The starting design is a 74-residue helical minibinder against a NUDIX hydrolase from Rhizobium.

Target sequence: MSEAPGQAYLPNAAMLAAQGGYPALRPRDAATLLLLRRDQGKVQVLSGRRSGSHKFMPGVYVFPGGRRDPTDSRIVVSGTLAEAIARKLAYKSGPRMTQARMRALAVAAIRETYEEAGIAIGLPHGKLEAALPFTPNLSPLRLVGRAITPPGRSRRFDTRFFALFADEVNVDLTGLRPSAELDALEWVNVDEIGDLKMPGITLAILADIGAMLKISPELTVDLPVPFYYMRSGKFIREEI

Starting binder sequence: SGEIMTEEQLEDLFWKLQRRIVQKNPQFALDFFGDDERAEKLFEKFKEKFKDLKVKKFTDEELDELRRQMEELV

The binder's first helix lays W15 against the target's M57, V60, K197 and M198. Its second helix sets L30 among the target's P150, Y228, Y229, M230 and F235, and the following loop rests F33 on target A147, T149 and I201. Binder aspartates form salt bridges with the target's R50, R153 and K197. All structures and binding effects here are computed, not measured.

## Round 1: position 22

V22→N is predicted to be tolerated, with no real change. Valine in the first helix lies against the target's G200 and L203, whereas polar asparagine only grazes L203. The binder shifts, and new hydrogen bonds to the target's F235 backbone may offset the loss. The starting design remains the parent sequence.

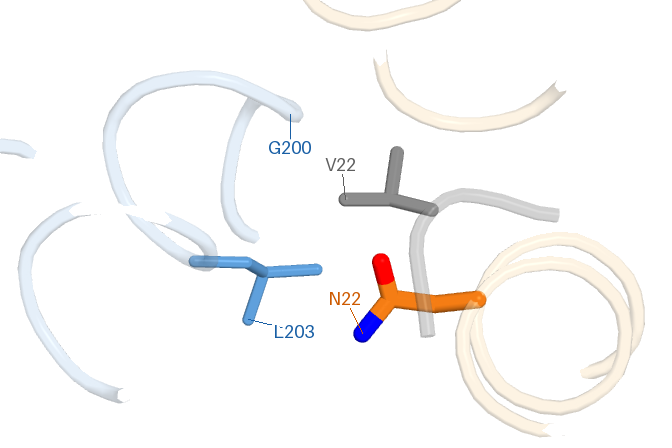
V22→N beside target G200 and L203, with the old side chain gray, the new one orange and target residues blue. Dashes in these pictures mark polar contacts in a single prediction; the description keeps to bonds found in a majority of the models.

## Round 2: positions 30, 33 and 36

L30→K/F33→L/D36→Q is expected to hurt badly, and no reliable binding arrangement emerges. The set puts a charge into L30's hydrophobic site, removes the ring lying on target I201 and neutralizes the partner of target R50. Any of these could be responsible.

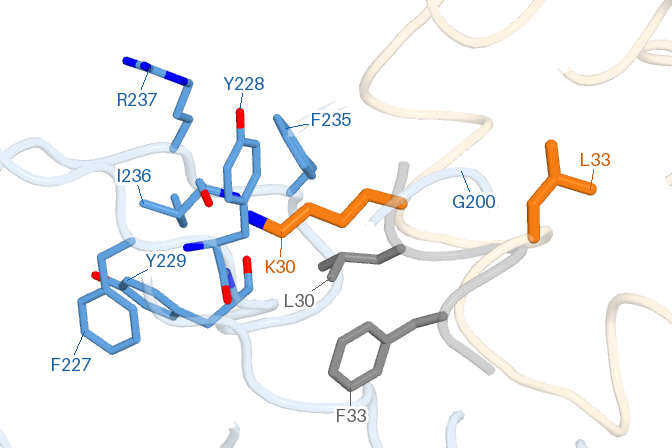
L30→K/F33→L overlaid on the parent pose, near target Y228, Y229 and F235.

## Round 3: positions 29, 35 and 39

A29→R/D35→N/A39→I comes out far behind in the prediction, with no dependable placement on the target. The alanines sit against target I201 and M57, where larger side chains may not fit, and asparagine cannot keep D35's salt bridge to target R153.

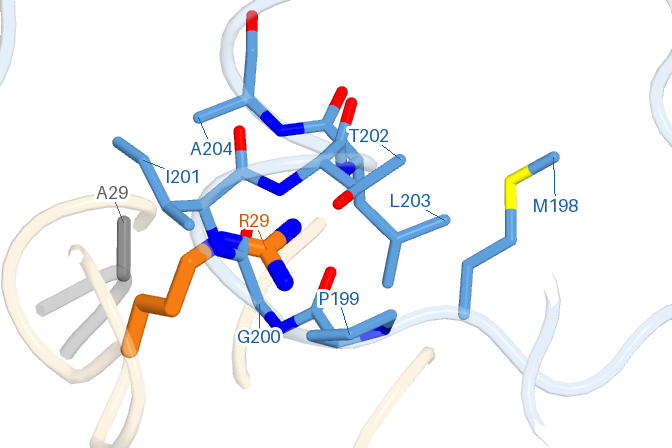
A29→R overlaid on the parent pose, near target G200, I201 and A204.

## Round 4: positions 15 and 19

With W15→E/R19→L, the design is expected to be a much weaker binder, and its position becomes uncertain. Glutamate is a poor substitute for a broad ring among the target's M57, V60 and M198. Leucine also lacks the side-chain donors with which R19 can bond to the target's G194 backbone.

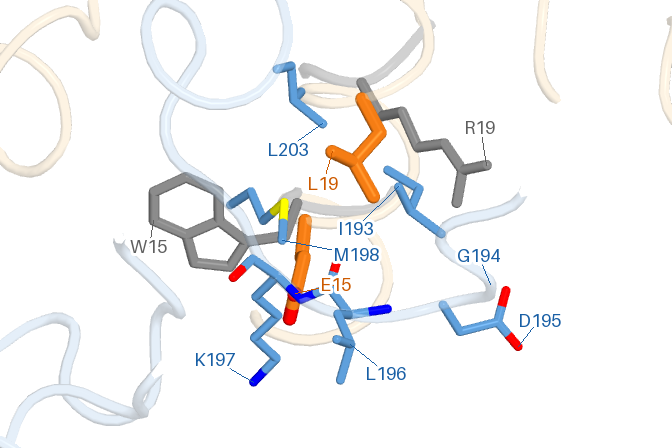
W15→E/R19→L overlaid on the parent pose, near target I193, G194 and M198.

## Round 5: positions 29 and 36

A29→G/D36→R is predicted to be severely damaging, leaving no trustworthy model of the complex. Glycine removes a methyl group touching target I201, while arginine turns a salt bridge with target R50 into a likely repulsion.

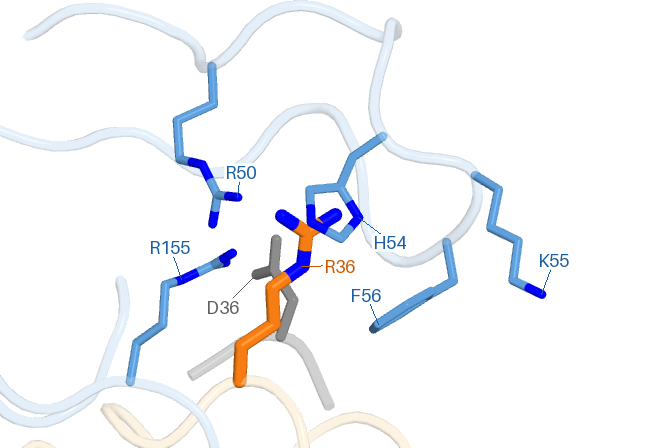
D36→R overlaid on the parent pose, near target R50, H54 and R155.

## Round 6: positions 27, 29 and 31

Q27→L/A29→G/D31→L comes out ahead in the prediction and becomes the parent sequence. Where Q27 touched only target F235, leucine also reaches Q7, A8, I236 and R237. L31 trades a salt bridge with target R153 for a backbone hydrogen bond to it and packing on F235. G29 keeps the backbone bond to target I201.

Broader hydrophobic coverage plausibly explains the gain. Since glycine is acceptable here, D36→R looks the likelier problem in round 5.

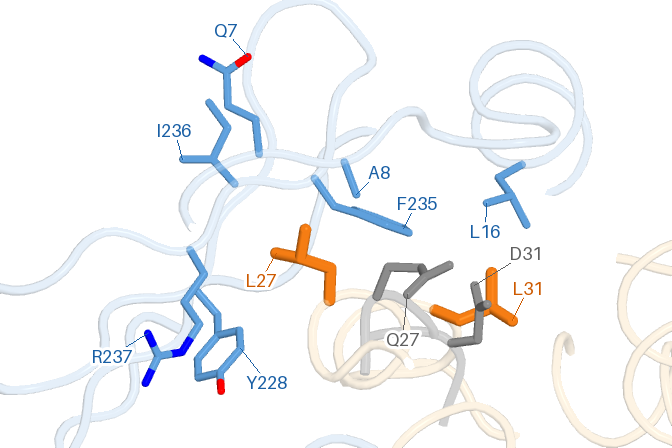
Q27→L/D31→L beside target Q7, F235, I236 and R237.

## Round 7: position 33

F33→H is expected to help, and it is carried forward. Histidine keeps phenylalanine's packing on target A147, I148, T149 and I201. It adds hydrogen bonds to the target's T159 and A147 backbone, while its own backbone bonds to T149 instead of R153. This lone replacement suggests that the site suits a ring that can also satisfy polar groups.

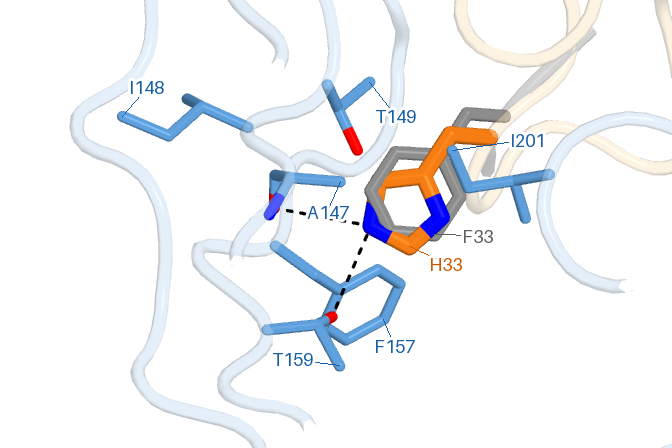
F33→H among target A147, T149, T159 and I201.

## Round 8: positions 11, 25 and 27

E11→D/N25→T/L27→Y is expected to hurt considerably. D11 retains the salt bridge to target K197, T25 loses a faint contact with target A8, and Y27 picks up A8 but leaves I236. Binder R19 also exchanges its salt bridge to target D195 for a bond to G194. These modest changes do not explain so large a drop.

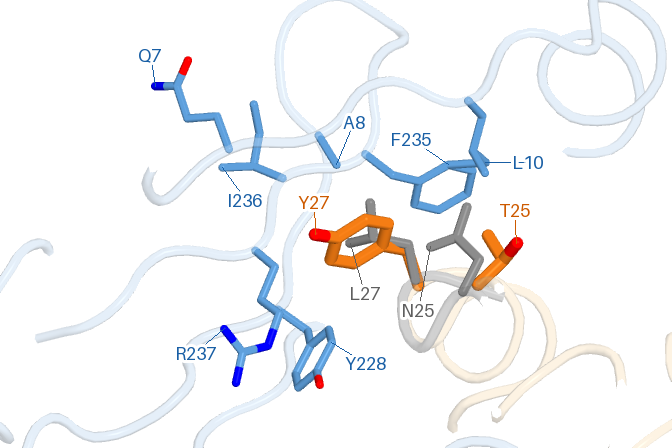
L27→Y/N25→T near target A8, Y228, F235 and R237.

## Round 9: positions 27, 29 and 37

L27→F/G29→F/E37→R falls far behind in the prediction. F27 keeps leucine's contacts and adds target Y9, while position 37 goes from marginal contact to none that lasts. F29 presses against target G200, I201, A204 and Y228, and its backbone bond to I201 disappears. The ring may be wedging apart backbones that need to lie close.

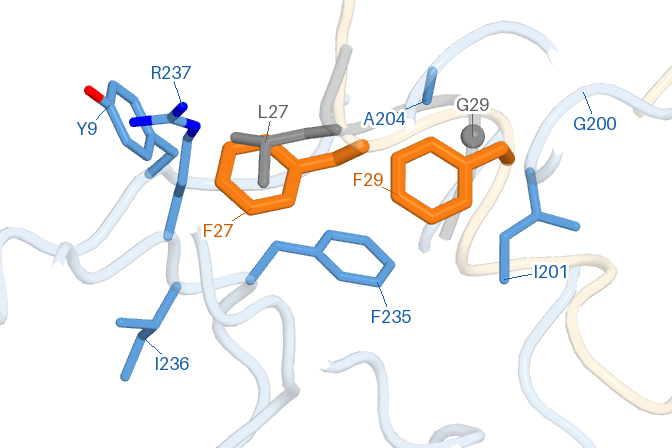
L27→F/G29→F beside target G200, I201, A204 and F235.

## Round 10: positions 11 and 27

E11→Y/L27→F is expected to give a stronger binder, which takes over as the parent sequence. Y11 gives up the salt bridge to target K197 but packs on K197 and P58 and hydrogen-bonds to the P58 backbone. F27 keeps leucine's partners and adds target Q7, and binder Q18 gains a bond to the target's G200 backbone.

Neither replacement can take sole credit, but F27 now seems an unlikely cause of round 9's loss.

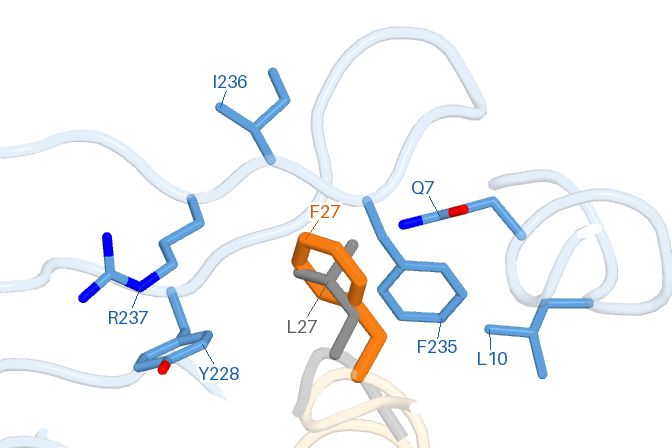
L27→F against target Q7, Y228, F235, I236 and R237.

## Round 11: positions 22 and 38

V22→E/R38→Q is predicted to be highly damaging. Glutamate brings a charge to the target's nonpolar G200 and L203 and loses valine's contact with A204. Nearby, binder Q18 loses its bonds to target M198 and G200. Q38 removes a like charge beside target R153 but now hardly reaches it, and any relief is evidently outweighed.

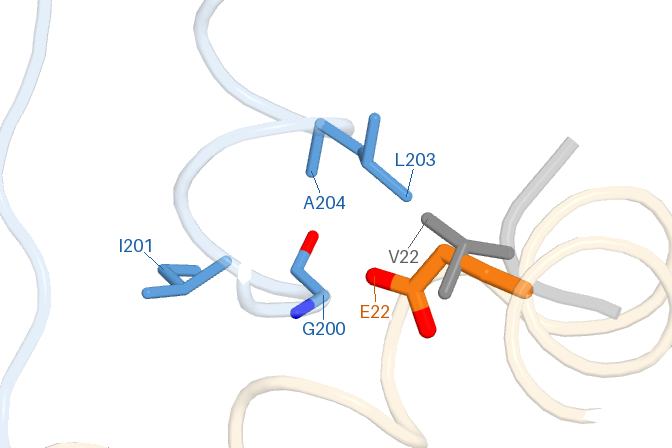
V22→E beside target G200, L203 and A204.

## Round 12: positions 29, 38 and 40

G29→H/R38→E/E40→L is expected to produce a far weaker binder. E38 still touches target R153, without forming a salt bridge, and L40 still rests on target F56. H29 fills the space against target G200, I201, A204 and Y228, and binder P26 loses Y228. Round 9 showed the same pattern, again suggesting crowding.

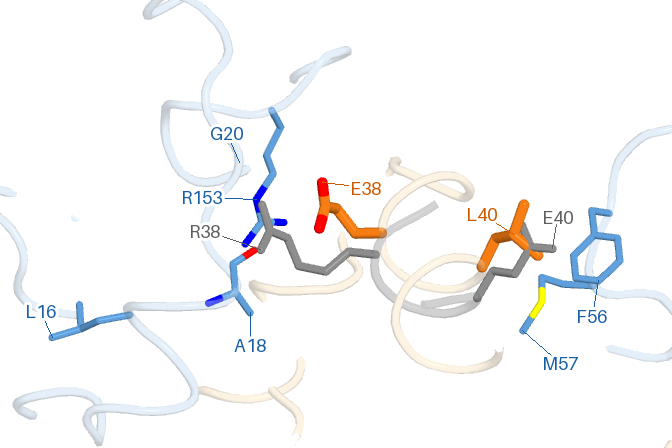
R38→E/E40→L near target F56, M57 and R153.

## Round 13: positions 15 and 29

W15→F/G29→I trails far behind in the prediction and yields no convincing complex. Phenylalanine offers less surface than tryptophan to target M57, V60, K197 and M198. Branched isoleucine adds bulk where glycine just brushes target G200 and I201. Either could be costly.

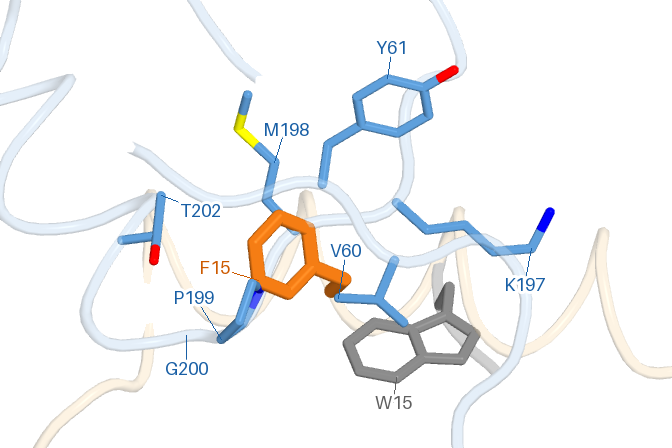
W15→F overlaid on the parent pose, near target V60, K197 and M198.

## Round 14: position 22

V22→Y is expected to hurt. Tyrosine leaves target G200, spreads over L203, A204 and A207, and hydrogen-bonds to the A204 backbone. However, binder Q18 loses its bonds to target M198 and G200, and binder P26 leaves target Y228. The large ring seems to gain contacts at its neighbors' expense, a cost not seen overall with the smaller asparagine in an earlier background.

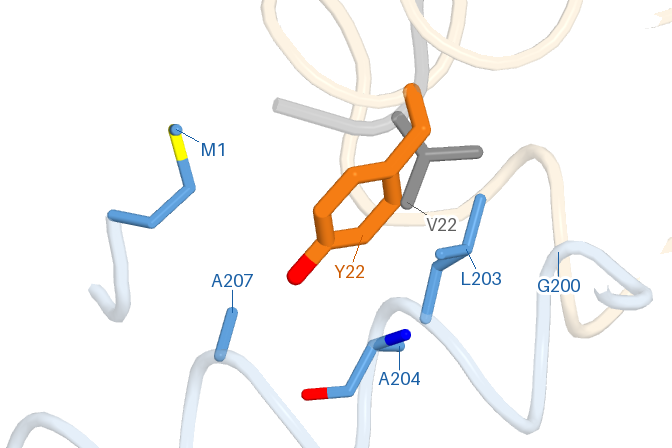
V22→Y against target L203, A204 and A207.

## Round 15: positions 12, 27 and 30

D12→E/F27→Y/L30→A comes out behind in the prediction. E12 preserves the salt bridge to target K197, and Y27 exchanges target Q7 and Y228 for Y9. Alanine at 30 keeps only Y228, losing target P150, Y229 and F235. An underfilled hydrophobic site is a reasonable explanation, though tyrosine at 27 also featured in round 8's loss.

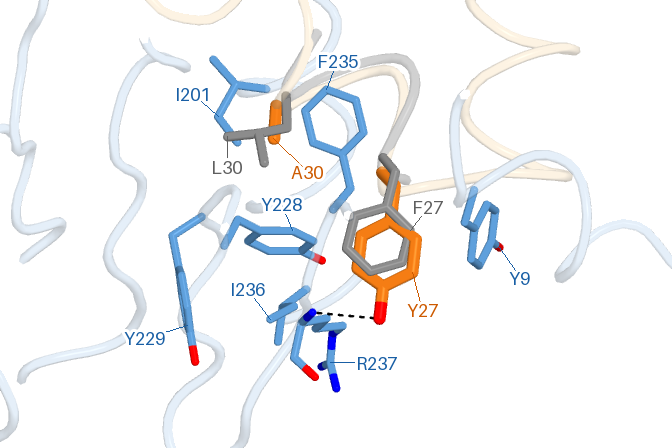
F27→Y/L30→A near target Y228, Y229 and F235.

## Round 16: positions 11, 18 and 40

Y11→A/Q18→D/E40→D is predicted to do heavy damage. Alanine abandons target P58 and K197, and the shorter D18 loses glutamine's bonds to the target's M198 and G200 backbone. D40 keeps target F56 and gains a hydrogen bond to H54. The binder shifts and W15 slips off target M198, suggesting that the first helix has lost its anchoring.

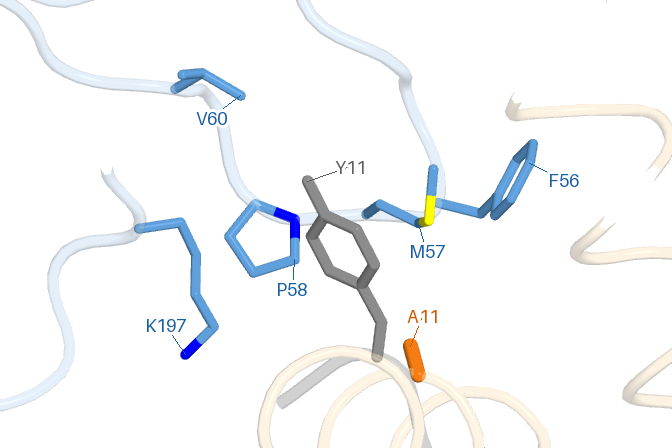
Y11→A near target F56, P58 and K197.

## Round 17: positions 26, 40 and 71

P26→S/E40→D/E71→D is expected to weaken binding greatly, and the binder cannot be placed with confidence. Serine replaces a rigid proline that starts the second helix and touches target Y228. Position 40, which rests on target F56, is shortened, while E71 has no persistent target contact. Lost rigidity or packing may contribute, but the replacements cannot be separated.

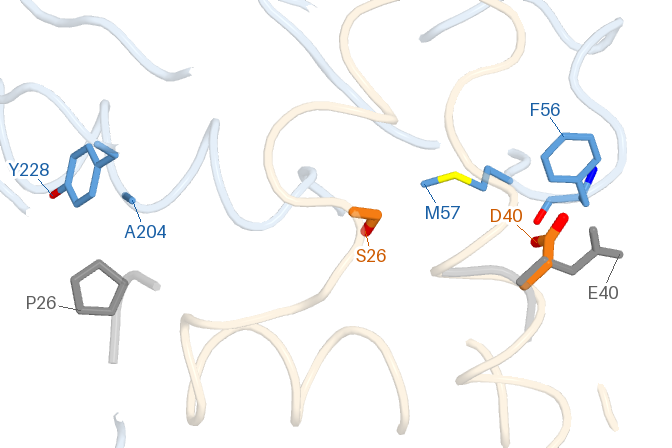
P26→S/E40→D overlaid on the parent pose, near target F56 and Y228.

## What the predictions favor

The best design is the one from round 10, carrying E11→Y/Q27→F/A29→G/D31→L/F33→H. It is expected to be a much stronger binder than the starting design, and its interface is modelled with confidence.

Final binder sequence: SGEIMTEEQLYDLFWKLQRRIVQKNPFFGLLFHGDDERAEKLFEKFKEKFKDLKVKKFTDEELDELRRQMEELV

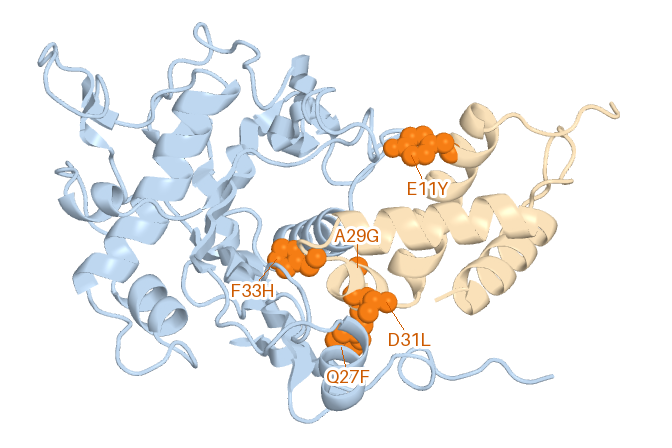
The final complex, with the target pale blue, the binder pale orange and side chains that differ from the start as orange spheres.

The predictions favor hydrophobic coverage of two target regions. Binder W15 and Y11 cover the area around target M57, P58 and K197, while binder F27 and L30 cover target Y228 and F235. Between them, binder H33 combines packing with hydrogen bonds to target A147 and T159, the only gain traced to a single replacement.

Near target G200 and I201, close fit appears to matter most. The predictions favor glycine or alanine at binder position 29, a compact residue at 22, and glutamine at 18 to reach the target's backbone. The best design also keeps binder R19 against target I193 and G194, P26 on target Y228, and acids at 12, 35 and 36 facing target K197, R153 and R50.

The predictions argue against bulk at binder position 29, tyrosine or glutamate at 22, shrinking or charging 15 and 30, and removing the acid at 36. Apart from tyrosine at 22, these warnings come from combined replacements and remain inferences.